# Shaping a nanobody against an IS110 transposase

The target is an IS110 family transposase from Hyphomicrobiales, possibly just one domain of it. The site comprises a helix, the neighbouring strand and nearby loops.

Target sequence: MTTGDRPELKPVNVGAAAIDIGSKMHMAAVNPACTDIPVRTFGTFTEDLHHLTDWFKACGVTSVAMESTGVYWIPVYEILEQRGFEVILVNARYAKNVPGRKSDVSDAAWLRQLHSYGLLRGSF

Starting nanobody, 125 residues: DVQLVESGGGSVQAGGSLRLSCAASGKTDSILMVGWFRQAPGKEREGVAAGFTALPKTYYADSVKGRFTVSLDNAENTVYLQMNSLKPEDTALYYCAAGEGLRSTPLRPRYYDYWGQGTQVTVSS

Predicted complex (target, then binder):
């Protein structure tokens, strides 16, 4: 079934979200159908991470893909898992190599899009 | 690339113990997730235990909880599986696996990038 396998037909994971992990801030993306502002920046302190996860819950997020270098992802992973989200930390090289990315899409929005279509490692 | 070599398999009577080792070599600094899997003849490969290199979290299949312990020695690039109170149903070929990403549900074979050749564990009644 070739047409049923094409990612752009419909998302397989409507509750997909993504976070581009940074040392000073995180950029997070949710399903654009959930909110008029589907990409937001959050601080890195614990209170900021609670605001981020509250936002994810309000948007119906169930599964979060993260991309990071270094160790800044660890506090985010722990809070997300504690709050009941499925968490995926992707291989940094994988999302970069997936074709079809538009040049004006943020890294977080692109990662969420890949996640929503089941295009992250282990889905192909 | 990463190479994984398992050792420590063998035959043991039910109730006994074995300790499996998995030595990793190559570009191991990219590894975030390690796991043990097993496959009995005629069955699908299943997850047994897993852990992360960056934080002390471990995950176990329900069938082995309380009996098996996974541990990591990052300085020696070695992963261990301590298997206690072994049962005949634990008989299988045991594989070590490593991944460059990680997941909060790490007992799925498809999430792993590198695999060892396996070491046989046989538990007789």
């Amino acid at each position: 079934m070739t047409t049923g396998d094409r990612p752009e037909l419909k998302p397989v994971n409507v509750g997909a979200a993504a976070i581009d992990i940074g040392s000073k801030m995180h950029m997070a993306a949710v399903n654009p159908a959930c909110t008029d502002i589907p990409v937001r920046t959050f601080g890195t302190f614990t209170e900021d991470l609670h605001h981020l996860t509250d936002w994810f819950k309000a948007c119906g997020v169930t599964s979060v893909a993260m991309e990071s270098t270094g160790v800044y992802w660890i506090p985010v992973y722990e809070i997300l898992e504690q709050r009941g989200f499925e968490v995926i930390l992707v291989n940094a090289r994988y999302a970069k190599n997936v074709p079809g990315r538009k040049s004006d899409v943020s890294d977080a929005a692109w990662l969420r899009q890949l996640h929503s279509y089941g295009l992250l490692r282990g889905s192909f | 690339d990463v190479q994984l070599v398992e050792s420590g398999g063998g035959s043991v009577q039910a109730g006994g113990s074995l300790r499996l080792s998995c030595a990793a070599s190559g570009k191991t600094d990219s590894i975030l997730m390690v796991g043990w899997f097993r496959q009995a003849p005629g069955k699908e490969r299943e997850g047994v235990a897993a852990g992360f290199t960056a934080l002390p979290k471990t995950y176990y299949a329900d069938s082995v909880k309380g009996r098996f312990t996974v541990s990591l020695d990052n300085a020696e690039n070695t992963v261990y599986l301590q298997m206690n109170s072994l049962k005949p149903e634990d008989t299988a070929l045991y594989y070590c696996a490593a991944g460059e990403g990680l997941r909060s549900t790490p007992l799925r074979p498809r999430y792993y990038d590198y695999w060892g050749q396996g070491t046989q564990v046989t538990v007789s009644s």

Numbering runs sequentially along each chain rather than following an antibody scheme. Structures and binding changes alike are computed, reflecting how a model rates each variant's interface, and nothing is measured. Each round alters the template, the best design so far, and is compared with it. Substitutions are always in the nanobody.

## 1. What does p.Thr53Val/p.Arg110Glu do?

Thr53 in CDR2 has no lasting target contact, while Arg110 in CDR3 rests against the target's Gly122 and hydrogen-bonds to its backbone. The pair is predicted to bind more weakly. The model cannot place this variant reliably, and neither substitution can be blamed separately.

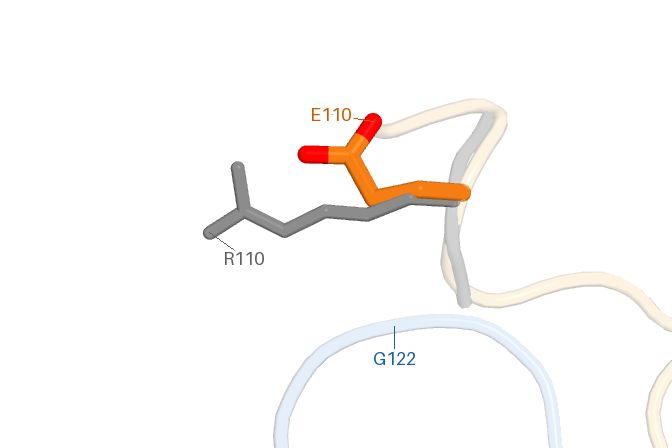
Close-up of p.Arg110Glu beside Gly122, with the old side chain gray, the new one orange and target residues blue. Here and below, any dashes link polar atoms that lie close in one sampled model; the discussion ignores those that don't recur across predictions.

## 2. How does p.Leu102Tyr fare?

Leu102 in CDR3 lies against the target's Trp73 and Leu89 and forms a backbone hydrogen bond with Leu89. Tyrosine is expected to hurt badly. No dependable pose emerges, perhaps because a rigid ring fits poorly where a branched aliphatic group sits.

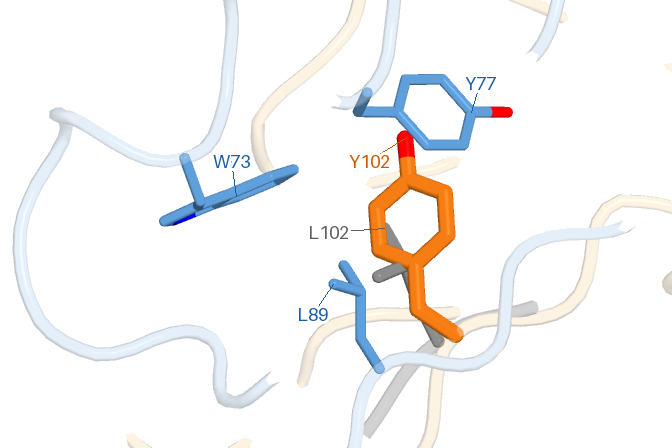
p.Leu102Tyr with the target's Trp73, Tyr77 and Leu89.

## 3. What follows from p.Lys57Thr?

Lys57 in CDR2 forms a salt bridge with Glu81 on the target helix. With threonine, predicted binding is far weaker. The docking becomes uncertain, plausibly because threonine has neither the charge nor the reach for that bridge.

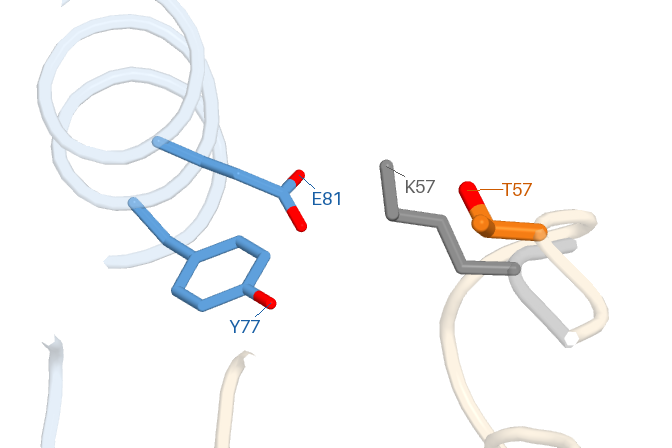
p.Lys57Thr near the target's Tyr77 and Glu81.

## 4. Does p.Arg110Thr matter?

This substitution replaces the CDR3 arginine that bonds to the target's Gly122. Predicted binding is essentially unchanged, and the template stays. Threonine only grazes Gly122, suggesting that the arginine's hydrogen bond contributes little.

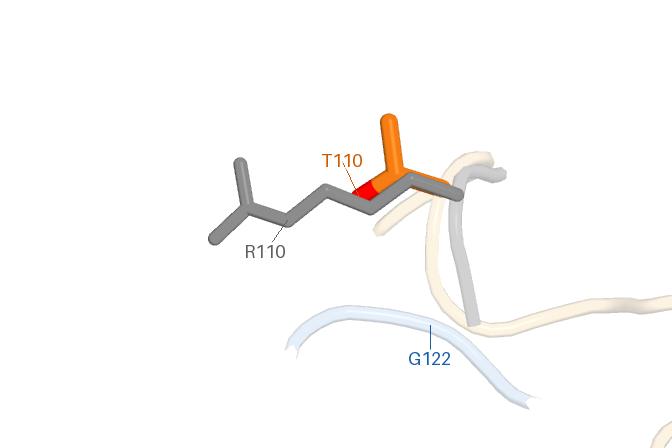
p.Arg110Thr beside the target's Gly122.

## 5. What about p.Leu32Asp?

Leu32 in CDR1 leans on the target's Leu89. Aspartate is predicted to destabilize the complex severely. The model finds no convincing arrangement, and the likely cost is a carboxylate pressed against a hydrophobic surface.

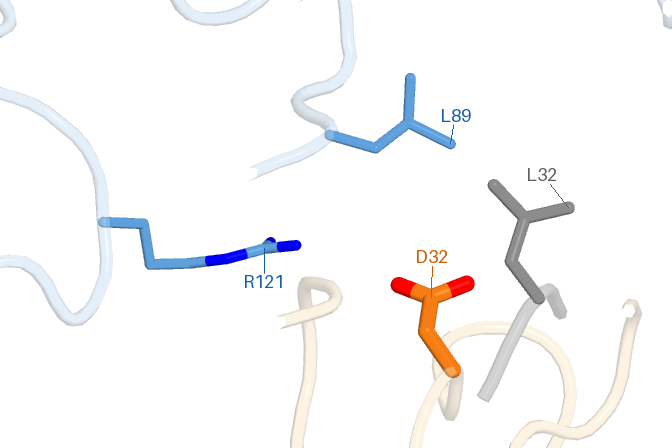
p.Leu32Asp with the target's Leu89 and Arg121.

## 6. Where does p.Ser104Ile lead?

Ser104 in CDR3 touches the target's Tyr77 and Val87, bonding to the Val87 backbone through both its own backbone and its hydroxyl. Isoleucine is far inferior by the score. Its pose is unresolved, but losing the hydroxyl and adding bulk probably disturb this close approach to the strand.

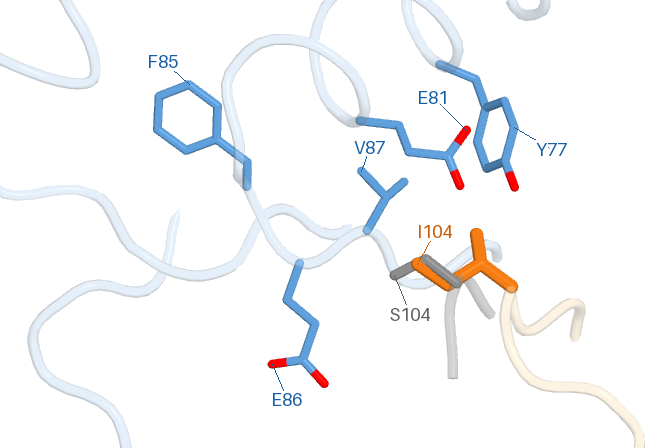
p.Ser104Ile among the target's Tyr77, Glu81, Glu86 and Val87.

## 7. What does p.Gly101Glu bring?

Gly101 in CDR3 only brushes the target's Leu89. Glutamate is expected to hurt. The nanobody can no longer be positioned with confidence, possibly because the new charge faces largely nonpolar surroundings.

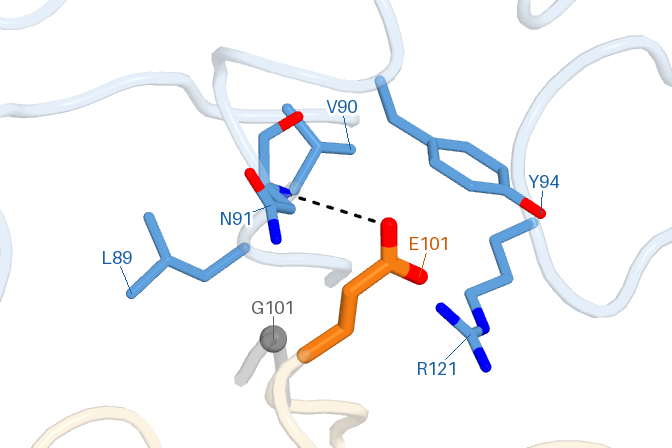
p.Gly101Glu near the target's Leu89, Val90, Asn91 and Arg121.

## 8. How does p.Tyr59Leu/p.Arg103Met compare?

Tyr59 in CDR2 hydrogen-bonds to the target's Tyr77 and Glu81. Arg103 in CDR3 lies along the target's Ile88 and bonds to the Arg121 backbone. This variant is predicted to bind much more weakly and has no trustworthy pose. Both replacements remove hydrogen-bonding groups, so either or both could be responsible.

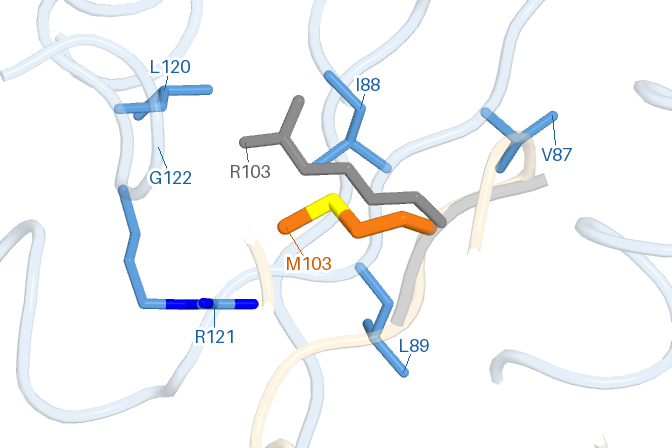
p.Arg103Met, laid onto the template's pose, with the target's Ile88, Leu120 and Arg121.

## 9. What comes of p.Met33Trp/p.Lys57Arg?

Met33 in CDR1 makes no consistent target contact, and Lys57 pairs with the target's Glu81. Together, the substitutions are expected to hurt greatly. The binding mode is unclear even though the positive charge survives. Tryptophan might distort the nanobody's loops, or arginine might fit poorly; this round cannot separate them.

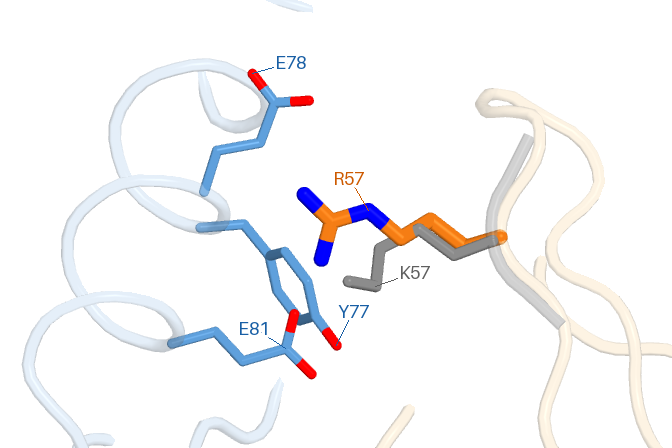
p.Lys57Arg, overlaid on the template's pose, near the target's Tyr77, Glu78 and Glu81.

## 10. And p.Lys57Leu?

Here a hydrophobic side chain replaces the lysine that bridges to the target's Glu81. The complex is predicted to be strongly destabilized. As with threonine, no reliable pose remains, supporting the inference that the salt bridge matters.

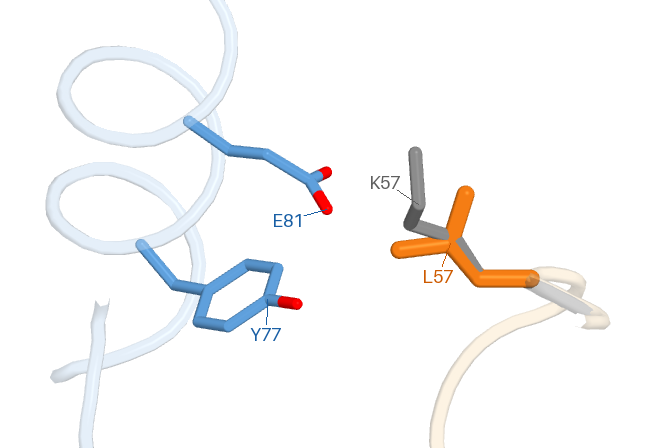
p.Lys57Leu, placed on the template's pose, beside the target's Tyr77 and Glu81.

## 11. What happens with p.Gly101Leu/p.Arg110Leu?

In CDR3, Gly101 scarcely reaches the target's Leu89, while Arg110 contacts Gly122. The double variant is predicted to bind more tightly and becomes the template.

Leu101 nestles against the target's Ile88, Val90, Leu120 and Arg121, whereas Leu110 has no steady partner. Elsewhere, the nanobody's Ala54 loses the target's Trp73, and its Glu100 loses a hydrogen bond to Asn91. Filling a hydrophobic patch is a plausible explanation that also fits glutamate's result at 101, though the two leucines are not tested separately here.

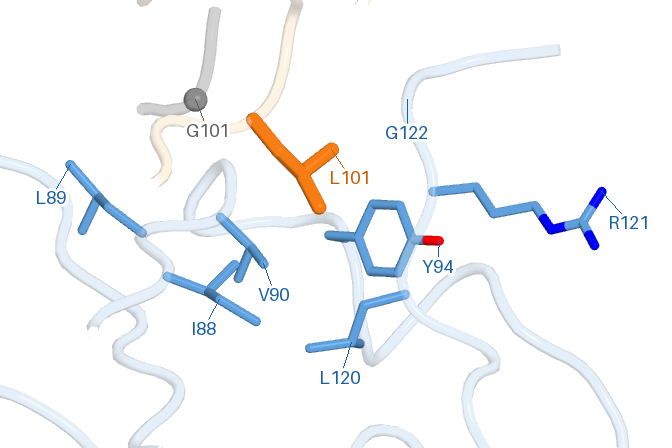
p.Gly101Leu among the target's Ile88, Val90, Leu120 and Arg121.

## 12. How does p.Arg103Trp turn out?

In this template, Arg103 lies on the target's Ile88 and hydrogen-bonds to the Leu120 backbone. By the score, tryptophan is greatly inferior. It touches the target's Glu86, Ile88 and Arg121, and the nanobody's Leu101 gains Tyr94 as a partner. The extra packing apparently cannot make up for losing arginine's charge or hydrogen bond.

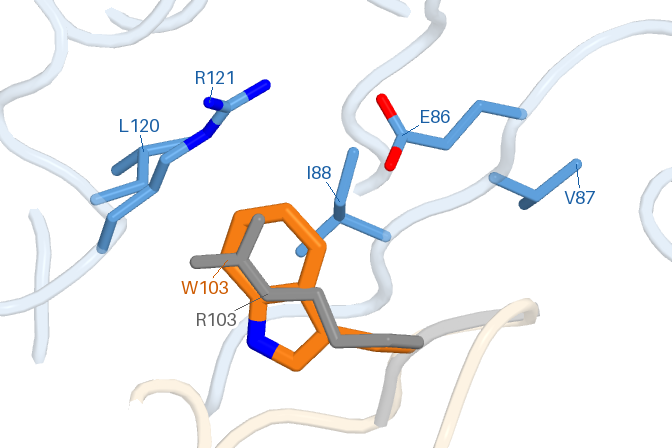
p.Arg103Trp with the target's Glu86, Ile88, Leu120 and Arg121.

## 13. What is the effect of p.Glu100Leu?

Glu100 in CDR3 now contacts the target's Ser123 and bonds to its backbone. Leucine is expected to help, and it is carried forward. It settles against the target's Gly122 instead. Shedding a charge that has no salt-bridge partner may lower the cost of excluding water.

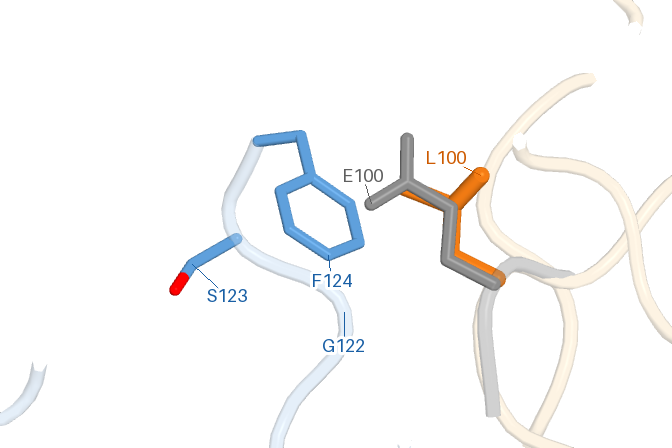
p.Glu100Leu beside the target's Gly122, Ser123 and Phe124.

## 14. What does p.Leu101Pro change?

Leu101 sits against the target's Val90, Leu120, Arg121 and Gly122. Proline is predicted to bind far more weakly. The model settles on no clear pose; proline probably gives up leucine's reach while constraining the CDR3 backbone.

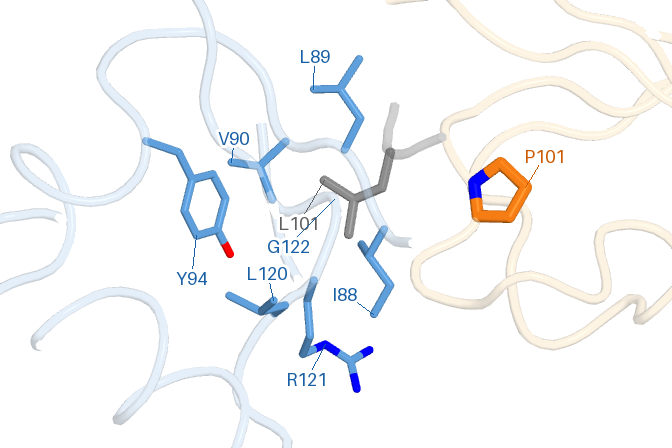
p.Leu101Pro, superimposed on the template's pose, near the target's Val90, Leu120, Arg121 and Gly122.

## 15. How does p.Leu55Tyr play out?

Leu55 in CDR2 covers Trp73, Ile74 and Tyr77 on the target helix. Tyrosine is predicted to stabilize the complex and joins the template.

It packs against Trp73, Ile74 and Glu78 and hydrogen-bonds to Glu78. The nanobody's Lys57 also gains contact with Tyr77 and a salt bridge to Glu78. A ring tipped with a hydroxyl seems well suited to this boundary between hydrophobic and acidic surface.

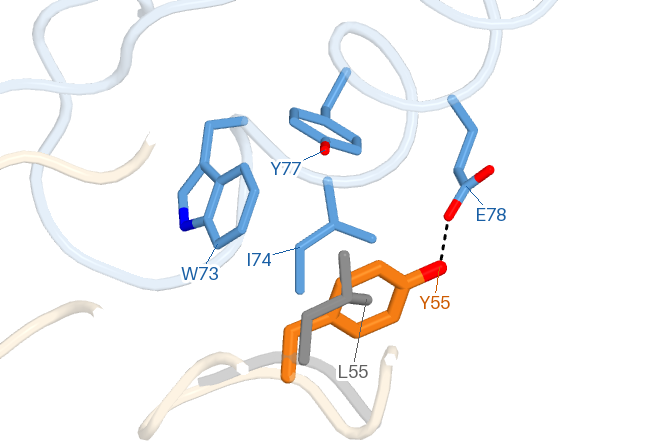
p.Leu55Tyr against the target's Trp73, Ile74, Tyr77 and Glu78.

## 16. Does p.Leu110Arg make a difference?

Leu110 has no regular target contact, and this substitution restores the starting residue. The score is about level, so leucine stays. Arginine finds no lasting partner either, which points to Leu101 as the likely source of the predicted gain in round 11.

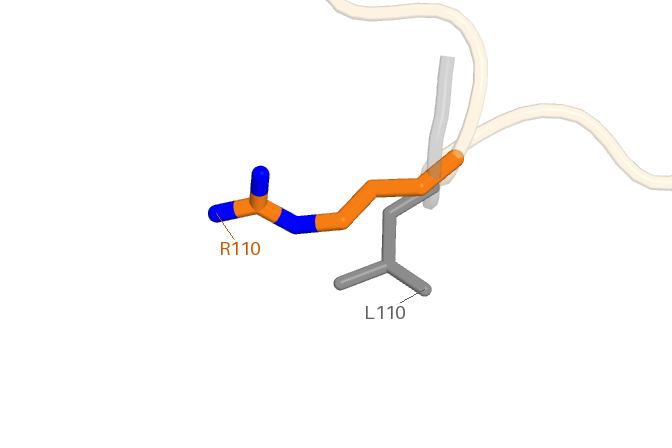
p.Leu110Arg, with no target residue close enough to draw.

## 17. What results from p.Leu102Phe?

Leu102 now touches the target's Trp73, Tyr77 and Leu89, still bonding to Leu89 backbone to backbone. Phenylalanine is expected to hurt substantially.

It keeps the bond and the Tyr77 and Leu89 contacts but loses Trp73. The nanobody's Phe52 shifts from Tyr77 to Trp73 and Leu89, and its Leu32 gains Val90. Its Tyr55 stops packing against Glu78, and Lys57 leaves Tyr77. The ring appears to force a rearrangement, suggesting that shape also underlies tyrosine's result in round 2.

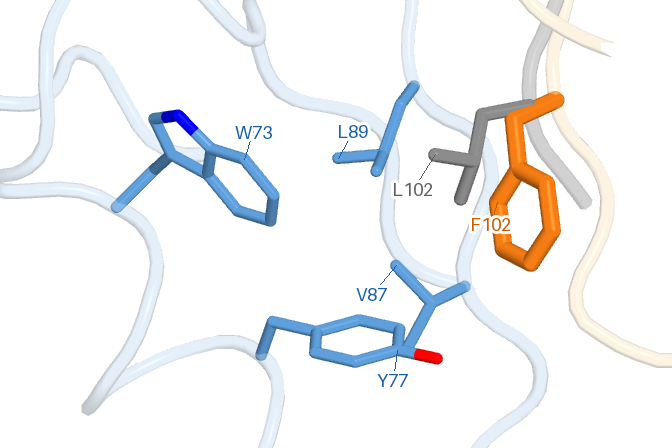
p.Leu102Phe with the target's Trp73, Tyr77, Val87 and Leu89.

## 18. Where does p.Leu102Lys leave things?

Lysine replaces the same leucine amid the target's Trp73, Tyr77 and Leu89. Predicted binding is much weaker. The placement is uncertain, probably because this hydrophobic pocket is a poor home for a charge.

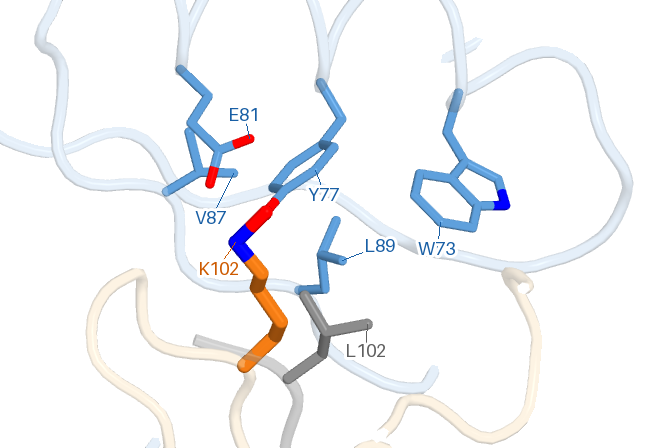
p.Leu102Lys near the target's Trp73, Tyr77, Glu81 and Leu89.

## The resulting design

The best design comes from round 15 and carries p.Leu55Tyr/p.Glu100Leu/p.Gly101Leu/p.Arg110Leu. It is predicted to bind far more tightly than the starting nanobody, with a confidently modelled interface.

Final sequence: DVQLVESGGGSVQAGGSLRLSCAASGKTDSILMVGWFRQAPGKEREGVAAGFTAYPKTYYADSVKGRFTVSLDNAENTVYLQMNSLKPEDTALYYCAAGLLLRSTPLRPLYYDYWGQGTQVTVSS

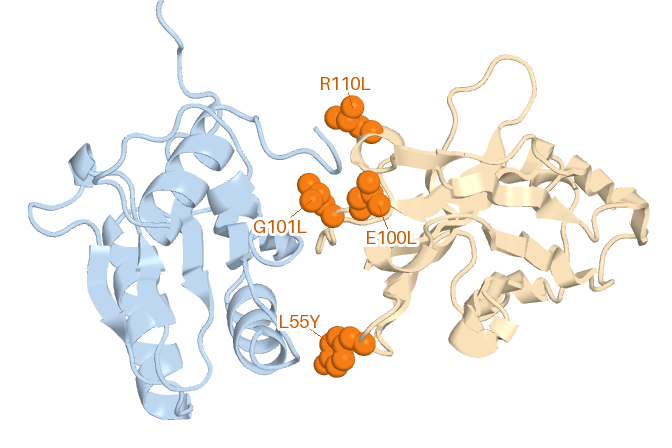
The final complex, with the target pale blue, the nanobody pale orange and side chains that differ from the start as orange spheres.

## What this target wants

Along the target's strand and loops, the predictions favor a largely aliphatic CDR3 held by backbone hydrogen bonds. Leu100 covers Gly122, Leu101 fills the patch around Ile88, Val90 and Leu120, and Leu102 fits between Trp73, Tyr77 and Leu89. Arginine is preferred to tryptophan at 103, and a small hydroxyl-bearing residue suits 104, beside the target's Val87.

On the helix, they favor a CDR2 that combines aromatic packing with polar partners for the acids. Tyr55 bonds to the target's Glu78, and Lys57 bridges Glu78 and Glu81. Tyr59 bonds to Tyr77 and Glu81, though it is never tested alone.

The predictions argue against acids at nanobody positions 32, 100 and 101, proline at 101, rings or lysine at 102, bulk at 104 and losing the charge at 57. Position 110 appears to matter little.